Target, the bacterial competence protein TfoX (possibly a single domain): MRAGRKEDSYRDFVLDQLRFLGGIGCRSMFGGYGLYLGADFFGILHAGRLYFKTDEKTREKYRIRGMAPFAPSEKQVLKAYYEVPGEIVEDDELLASWAREAATCRGRGKVPSREKG

Starting nanobody: QVQLVESGGGLVQAGGSLRLSCAASGSVFRVLLRGWYRQAPGKERELVAAITSDGYPRYADSVKGRFTISRDNAKNTVYLQMNSLKPEDTAVYYCNFEAVVLVGGRREIVNYWGKGTPVTVSS

Computed backbone of the complex, before any changes:
Amino acid sequence: MRAGRKEDSYRDFVLDQLRFLGGIGCRSMFGGYGLYLGADFFGILHAGRLYFKTDEKTREKYRIRGMAPFAPSEKQVLKAYYEVPGEIVEDDELLASWAREAATCRGRGKVPSREKG
Amino acid sequence: QVQLVESGGGLVQAGGSLRLSCAASGSVFRVLLRGWYRQAPGKERELVAAITSDGYPRYADSVKGRFTISRDNAKNTVYLQMNSLKPEDTAVYYCNFEAVVLVGGRREIVNYWGKGTPVTVSS
Repeated sequence: MRAGRKEDSYRDFVLDQLRFLGGIGCRSMFGGYGLYLGADFFGILHAGRLYFKTDEKTREKYRIRGMAPFAPSEKQVLKAYYEVPGEIVEDDELLASWAREAATCRGRGKVPSREKG
Repeated sequence: QVQLVESGGGLVQAGGSLRLSCAASGSVFRVLLRGWYRQAPGKERELVAAITSDGYPRYADSVKGRFTISRDNAKNTVYLQMNSLKPEDTAVYYCNFEAVVLVGGRREIVNYWGKGTPVTVSS
């Protein structure tokens, strides 16, 4: 078993959990992968963890569960992205619901935020 | 049908303690989150504390260090130990369970709420 295959395995697991959403894109970024629903960037896979985009209305349900914002380095925290709770990741229907919600959030996205859905 | 029953509220002097309990009176499966909320007269309901099934607690800033949430998964209960009570803690306290249920064959998160237990903290 190679180290890169473990990262790919989690990516593949998450993509399988989201298989019924349709239109999921996955691209390398942030030392991991970025997730798109159509043109809408909604999530990050990094170091075996999944993070979803949040806004002021959706963020509380992550914080109440003790989820932390995405911190790709010691110097940088992307406060718009929060770790998805394991109980949600493991339930494909709940994960799909949270992913669709994340895809509607218009947070601090560098590139995809300019396209109209 | 799931019903939540709170107990342990009442009248207490400032500086005193109370322990709230909340039990589900039915079969509750896949509980994701248990919480306590409170609502004082003329105010919005606010979160006091929440705890995940694996025991990870969260607290409102106003109660940190004074209140402790705990749960018993086997008994479908949640507890709130309230120490060093202040008059501003006076409110009706509601328990909340977030659970996964089947609705039309799909899994959804549903919130169950108790009827509330009054807590009055006198000066």

The site comprises target helix residues E60, R63, I64, R65, E87, I88, D92, E93, L94 and W98, and loop residues G66, M67 and D91. The nanobody meets it with its three CDR loops and framework residue L47. Numbering runs sequentially along each chain, and all mutations are in the binder. Structures and binding effects alike are computed, and none has been tested experimentally.

## Mutant 1

Binder R58 in CDR2 packs against target I64 and G66, and I109 in CDR3 against target L94. What does R58→F + I109→Y do to the starting design, our first baseline?

Result: It is predicted to destabilize the complex greatly, leaving no reliable pose. Either ring might fit poorly, but their effects cannot be separated.

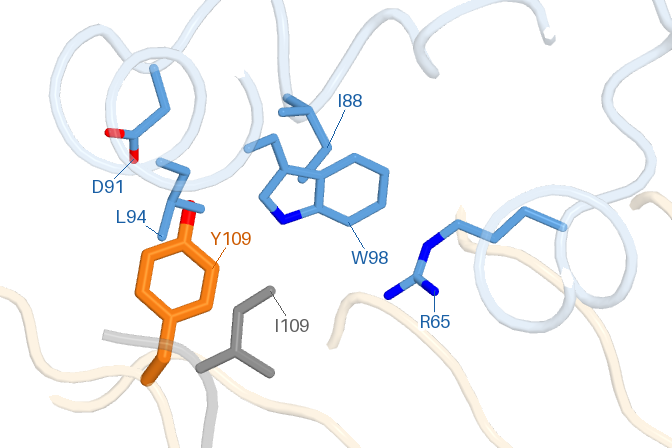
I109→Y overlaid on the earlier pose near target I88, L94 and W98, with the old side chain gray, the new one orange and target residues blue. Throughout, dashed lines are the polar contacts of just the one model drawn; only those that persist from model to model count as bonds in the text.

## Mutant 2

Binder F29 in CDR1 makes no steady target contact. How does F29→L fare?

Result: Binding is predicted to weaken. L29 also stays off the target, while binder V100 gains packing on target L94. These contacts do not explain the loss.

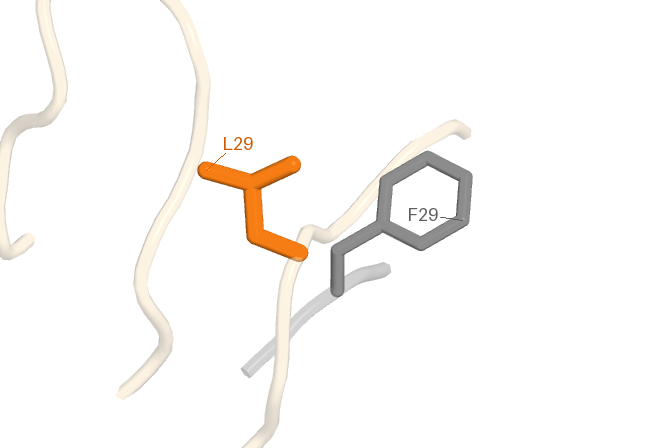
F29→L, with the old binder overlaid on the new pose and no target residue nearby.

## Mutant 3

Binder L33 in CDR1 rests on target I64 and R65. What follows from L33→F?

Result: This mutation is predicted to weaken binding severely, and no dependable pose emerges. The ring is probably too bulky for the space.

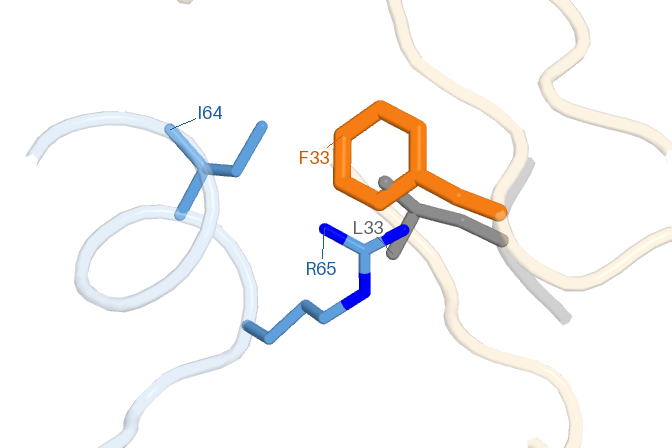
L33→F beside target I64 and R65.

## Mutant 4

In CDR2, binder A50 packs on target I64 and S53 grazes E87. In CDR3, I109 meets target L94, while R107 packs on D91 and E93, forms salt bridges with D91 and D92, and hydrogen-bonds to E93 through backbone. What about A50→F + S53→G + R107→K + I109→L?

Result: The complex is predicted to be much less stable, with its pose unresolved. Lysine may bridge two carboxylates less well than arginine, or F50 may crowd the interface. Neither is tested alone.

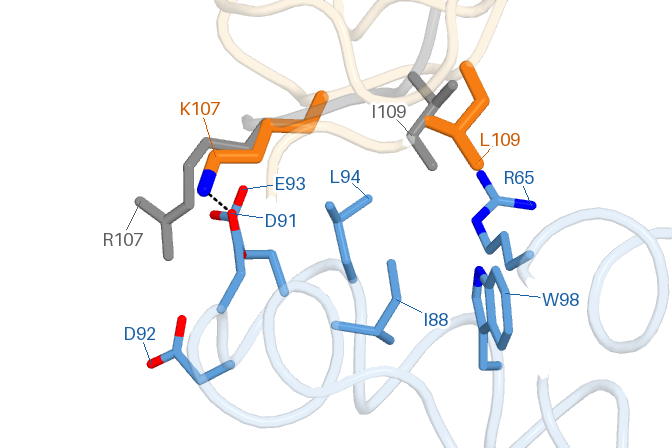
R107→K + I109→L near target D91, D92, E93 and L94.

## Mutant 5

In CDR2, binder D54 has no steady contact, and R58 lies against target I64 and G66. What is the effect of D54→N + R58→Y?

Result: The pair is predicted to strengthen binding and becomes the baseline. Y58 packs on I64 alone, N54 makes no steady contact, and binder A50 loses I64. Tyrosine may cover the hydrophobic I64 better and spare a positive charge near target R63 and R65, though D54→N could also contribute.

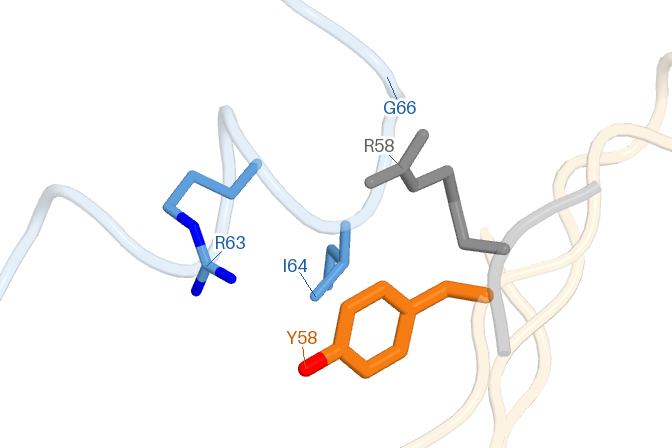
R58→Y beside target R63, I64 and G66.

## Mutant 6

Binder L33 now packs on target I64 only. How does L33→T compare?

Result: A large destabilization is predicted, with no trustworthy pose. Threonine's hydroxyl probably suits this nonpolar contact poorly.

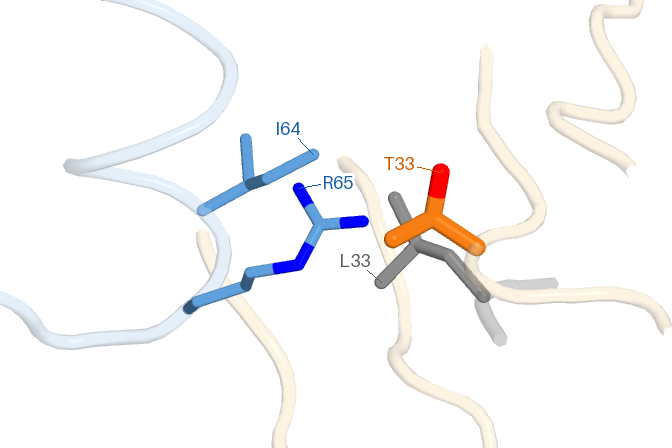
L33→T beside target I64 and R65.

## Mutant 7

Binder Y56 in CDR2 covers target R65 and G66, and Y58 covers I64. In CDR3, G105 and R106 only brush target E93. What happens with Y56→Q + Y58→M + G105→Y + R106→E?

Result: Predicted binding weakens sharply, and the pose becomes uncertain. Losing two broad rings could be responsible, as could placing a negative charge near E93.

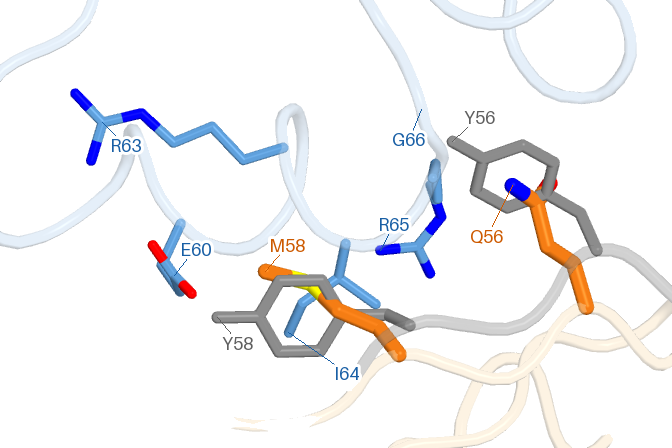
Y58→M + Y56→Q near target I64, R65 and G66.

## Mutant 8

The baseline retains binder Y56 on target R65 and G66, and Y58 on I64. How does Y56→F + Y58→I fare?

Result: The mutant is predicted to destabilize the complex markedly and has no credible pose. Both replacements are hydrophobic, so ring shape or the tyrosine hydroxyls may matter.

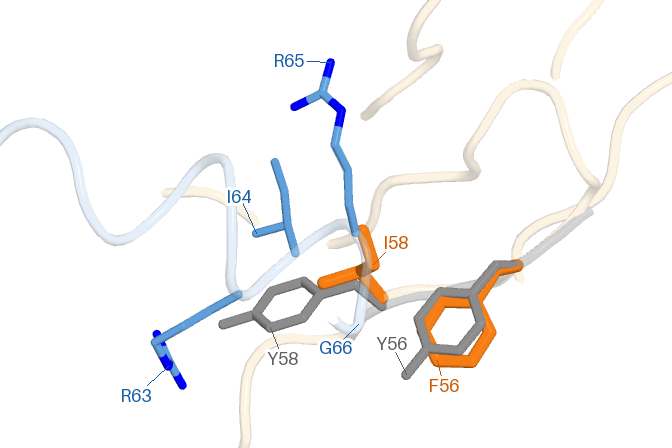
Y58→I + Y56→F overlaid on the earlier pose near target I64, R65 and G66.

## Mutant 9

With binder Y56 on target R65 and G66, and G105 skimming E93, what does Y56→F + G105→L do?

Result: It is predicted to weaken binding. F56 and L105 keep the old contacts, leaving the cause unclear. The milder loss suggests that Y58→I added to the damage in mutant 8.

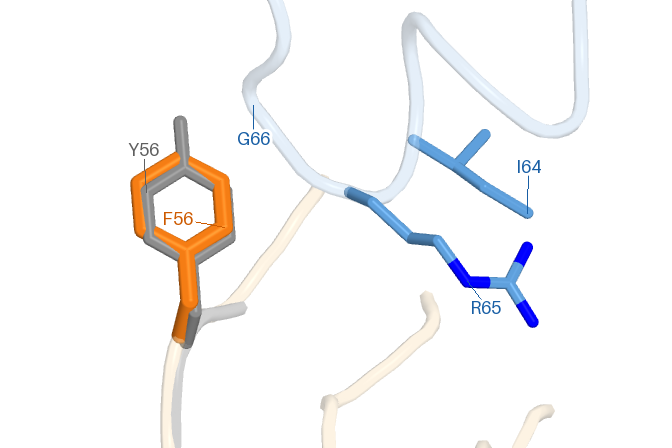
Y56→F beside target I64, R65 and G66.

## Mutant 10

Binder L33 and Y58 meet target I64, Y56 meets R65 and G66, and T52 in CDR2 grazes R65. What comes of L33→S + T52→D + Y56→N + Y58→Q?

Result: Far weaker binding is predicted, without a settled pose. Three packing residues turn smaller and polar, probably costing more than any attraction between D52 and R65 could repay.

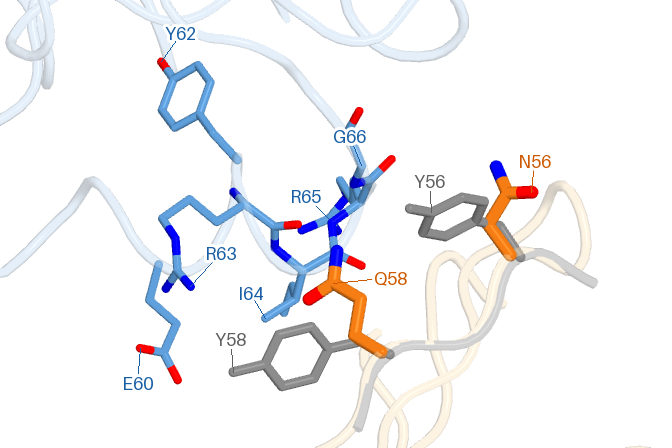
Y58→Q + Y56→N overlaid on the earlier pose near target I64, R65 and G66.

## Mutant 11

In CDR1, binder R30 forms a salt bridge with target D91, and L32 lightly touches R65, E87, I88 and L94. Binder L33 and Y58 pack on I64. What about R30→L + L32→P + L33→I + Y58→L?

Result: These mutations are predicted to destabilize the complex heavily, and no pose is reliable. Leucine cannot form the salt bridge and proline may distort CDR1, but the blame cannot be assigned.

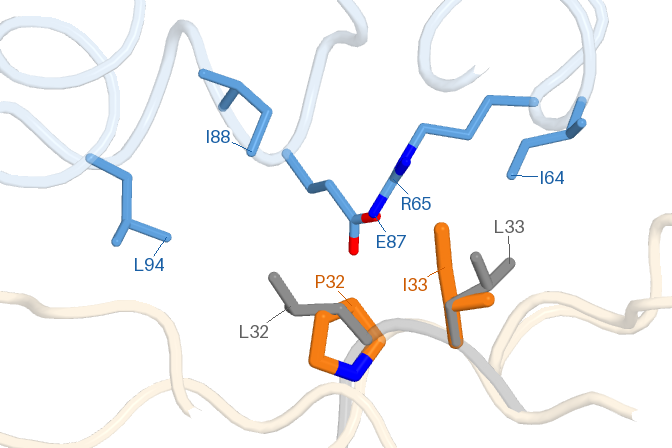
L33→I + L32→P overlaid on the earlier pose near target I64, R65, E87, I88 and L94.

## Mutant 12

Binder A99 in CDR3 has no steady target contact. What does A99→P do?

Result: It is predicted to stabilize the complex and joins the baseline. P99 makes no steady contact either, so the benefit may come from proline holding CDR3 in a suitable shape.

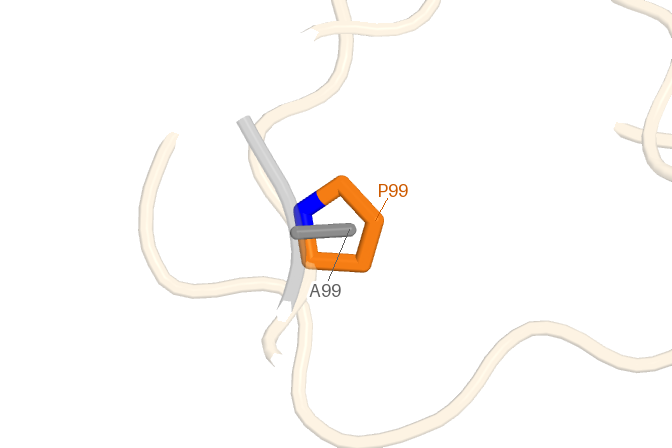
A99→P, with no target residue close enough to draw.

## Mutant 13

Binder T52 now packs on target R65, L33 and Y58 remain on I64, and E108 in CDR3 brushes L94. How does L33→I + T52→I + Y58→I + E108→S compare?

Result: Binding is predicted to weaken drastically, with no convincing pose. Three isoleucines may fit poorly around I64 and R65, though E108→S could also matter.

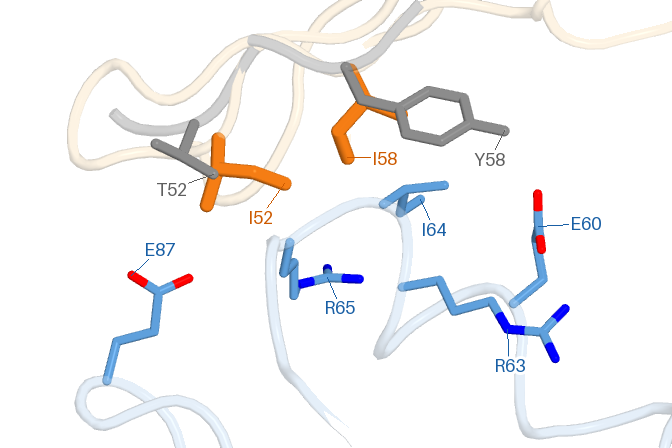
Y58→I + T52→I overlaid on the earlier pose near target I64 and R65.

## Mutant 14

Binder L33 and Y58 contact target I64, T52 contacts R65, and P57 in CDR2 has no steady partner. What follows from L33→I + T52→Q + P57→T + Y58→I?

Result: The prediction is a less stable complex. I33 packs on I64 and R65, I58 and binder A50 pack on I64, and T57 stays free. Q52 packs on R65 and hydrogen-bonds to its backbone. The added contacts may fail to offset the lost tyrosine ring.

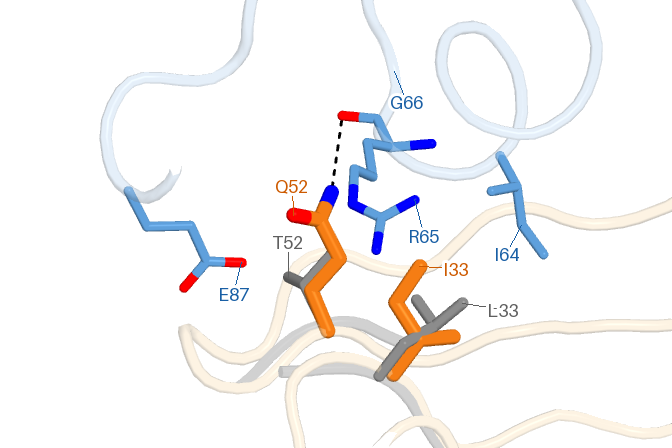
T52→Q + L33→I near target I64, R65, G66 and E87.

## Mutant 15

Binder T52 lies against target R65. What is the effect of T52→A?

Result: Predicted binding is essentially unchanged, and the baseline stays. A52 still packs on R65, suggesting that threonine's hydroxyl and extra methyl add little.

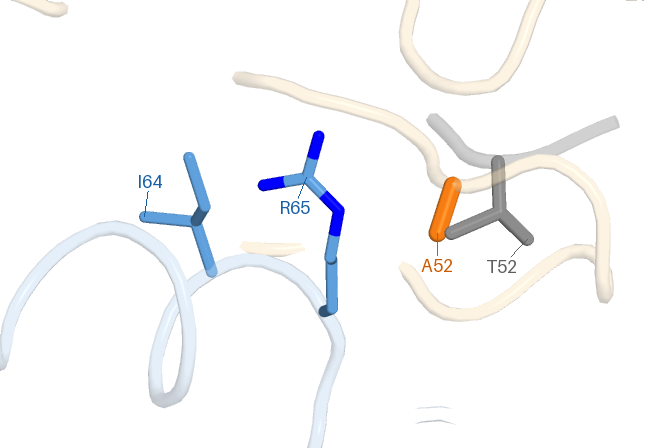
T52→A beside target I64 and R65.

## Mutant 16

Binder L33 packs on target I64 and T52 on R65, while F29 and P57 lack steady contacts. How does F29→L + L33→V + T52→A + P57→T fare?

Result: The combination is predicted to strengthen binding and is kept. V33 packs on I64 and R65, A52 stays on R65, and L29 and T57 remain free. Binder N54 gains a hydrogen bond to the R65 backbone, Y56 reaches I64, and L47 meets target E60.

Valine resembles the unfavorable T33 in shape but is nonpolar, and may let CDR2 settle closer. No single mutation earns the credit, and F29→L alone was unfavorable on an earlier baseline.

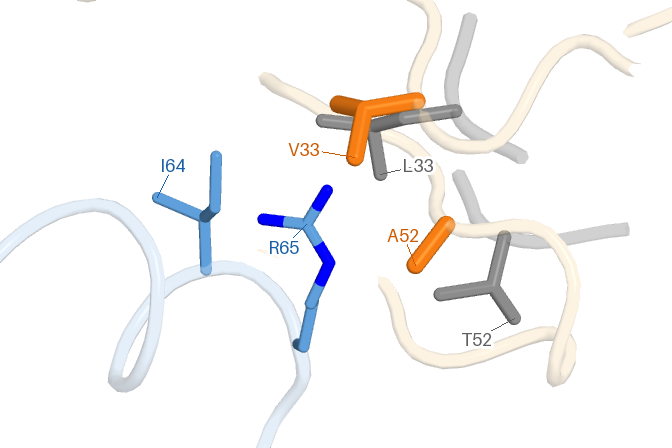
L33→V + T52→A beside target I64 and R65.

## What the target wants

Mutant 16 is the best design overall, predicted to bind far more strongly than the start. It carries F29→L + L33→V + T52→A + D54→N + P57→T + R58→Y + A99→P.

Final nanobody: QVQLVESGGGLVQAGGSLRLSCAASGSVLRVLVRGWYRQAPGKERELVAAIASNGYTYYADSVKGRFTISRDNAKNTVYLQMNSLKPEDTAVYYCNFEPVVLVGGRREIVNYWGKGTPVTVSS

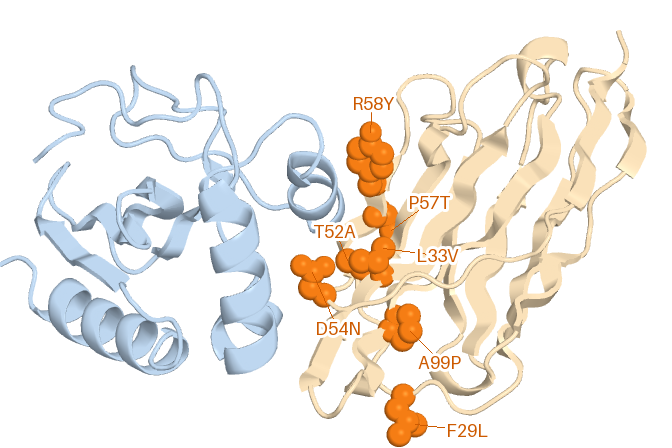
The final complex, with the target pale blue, the binder pale orange and the changed side chains as orange spheres.

Around target I64, R65 and G66, the predictions favor a modest nonpolar side chain at binder position 33 and tyrosines at 56 and 58, with alanine sufficient at 52. Polar partners complete this patch: binder E98 forms a salt bridge with target R65, N54 hydrogen-bonds to its backbone, and S53 hydrogen-bonds to target E87.

The target's acidic stretch is met by arginines, with binder R30 on D91 and R107 on D91, D92 and E93. Hydrophobic binder I109 covers target L94 and W98. These three binder residues change only alongside others, so their individual importance is inferred from contacts. Proline at binder 99 is favored without any steady contact.

The predictions argue against aromatic or polar residues at binder 33 and, less directly, against replacing either tyrosine or removing the arginines that face the acidic stretch.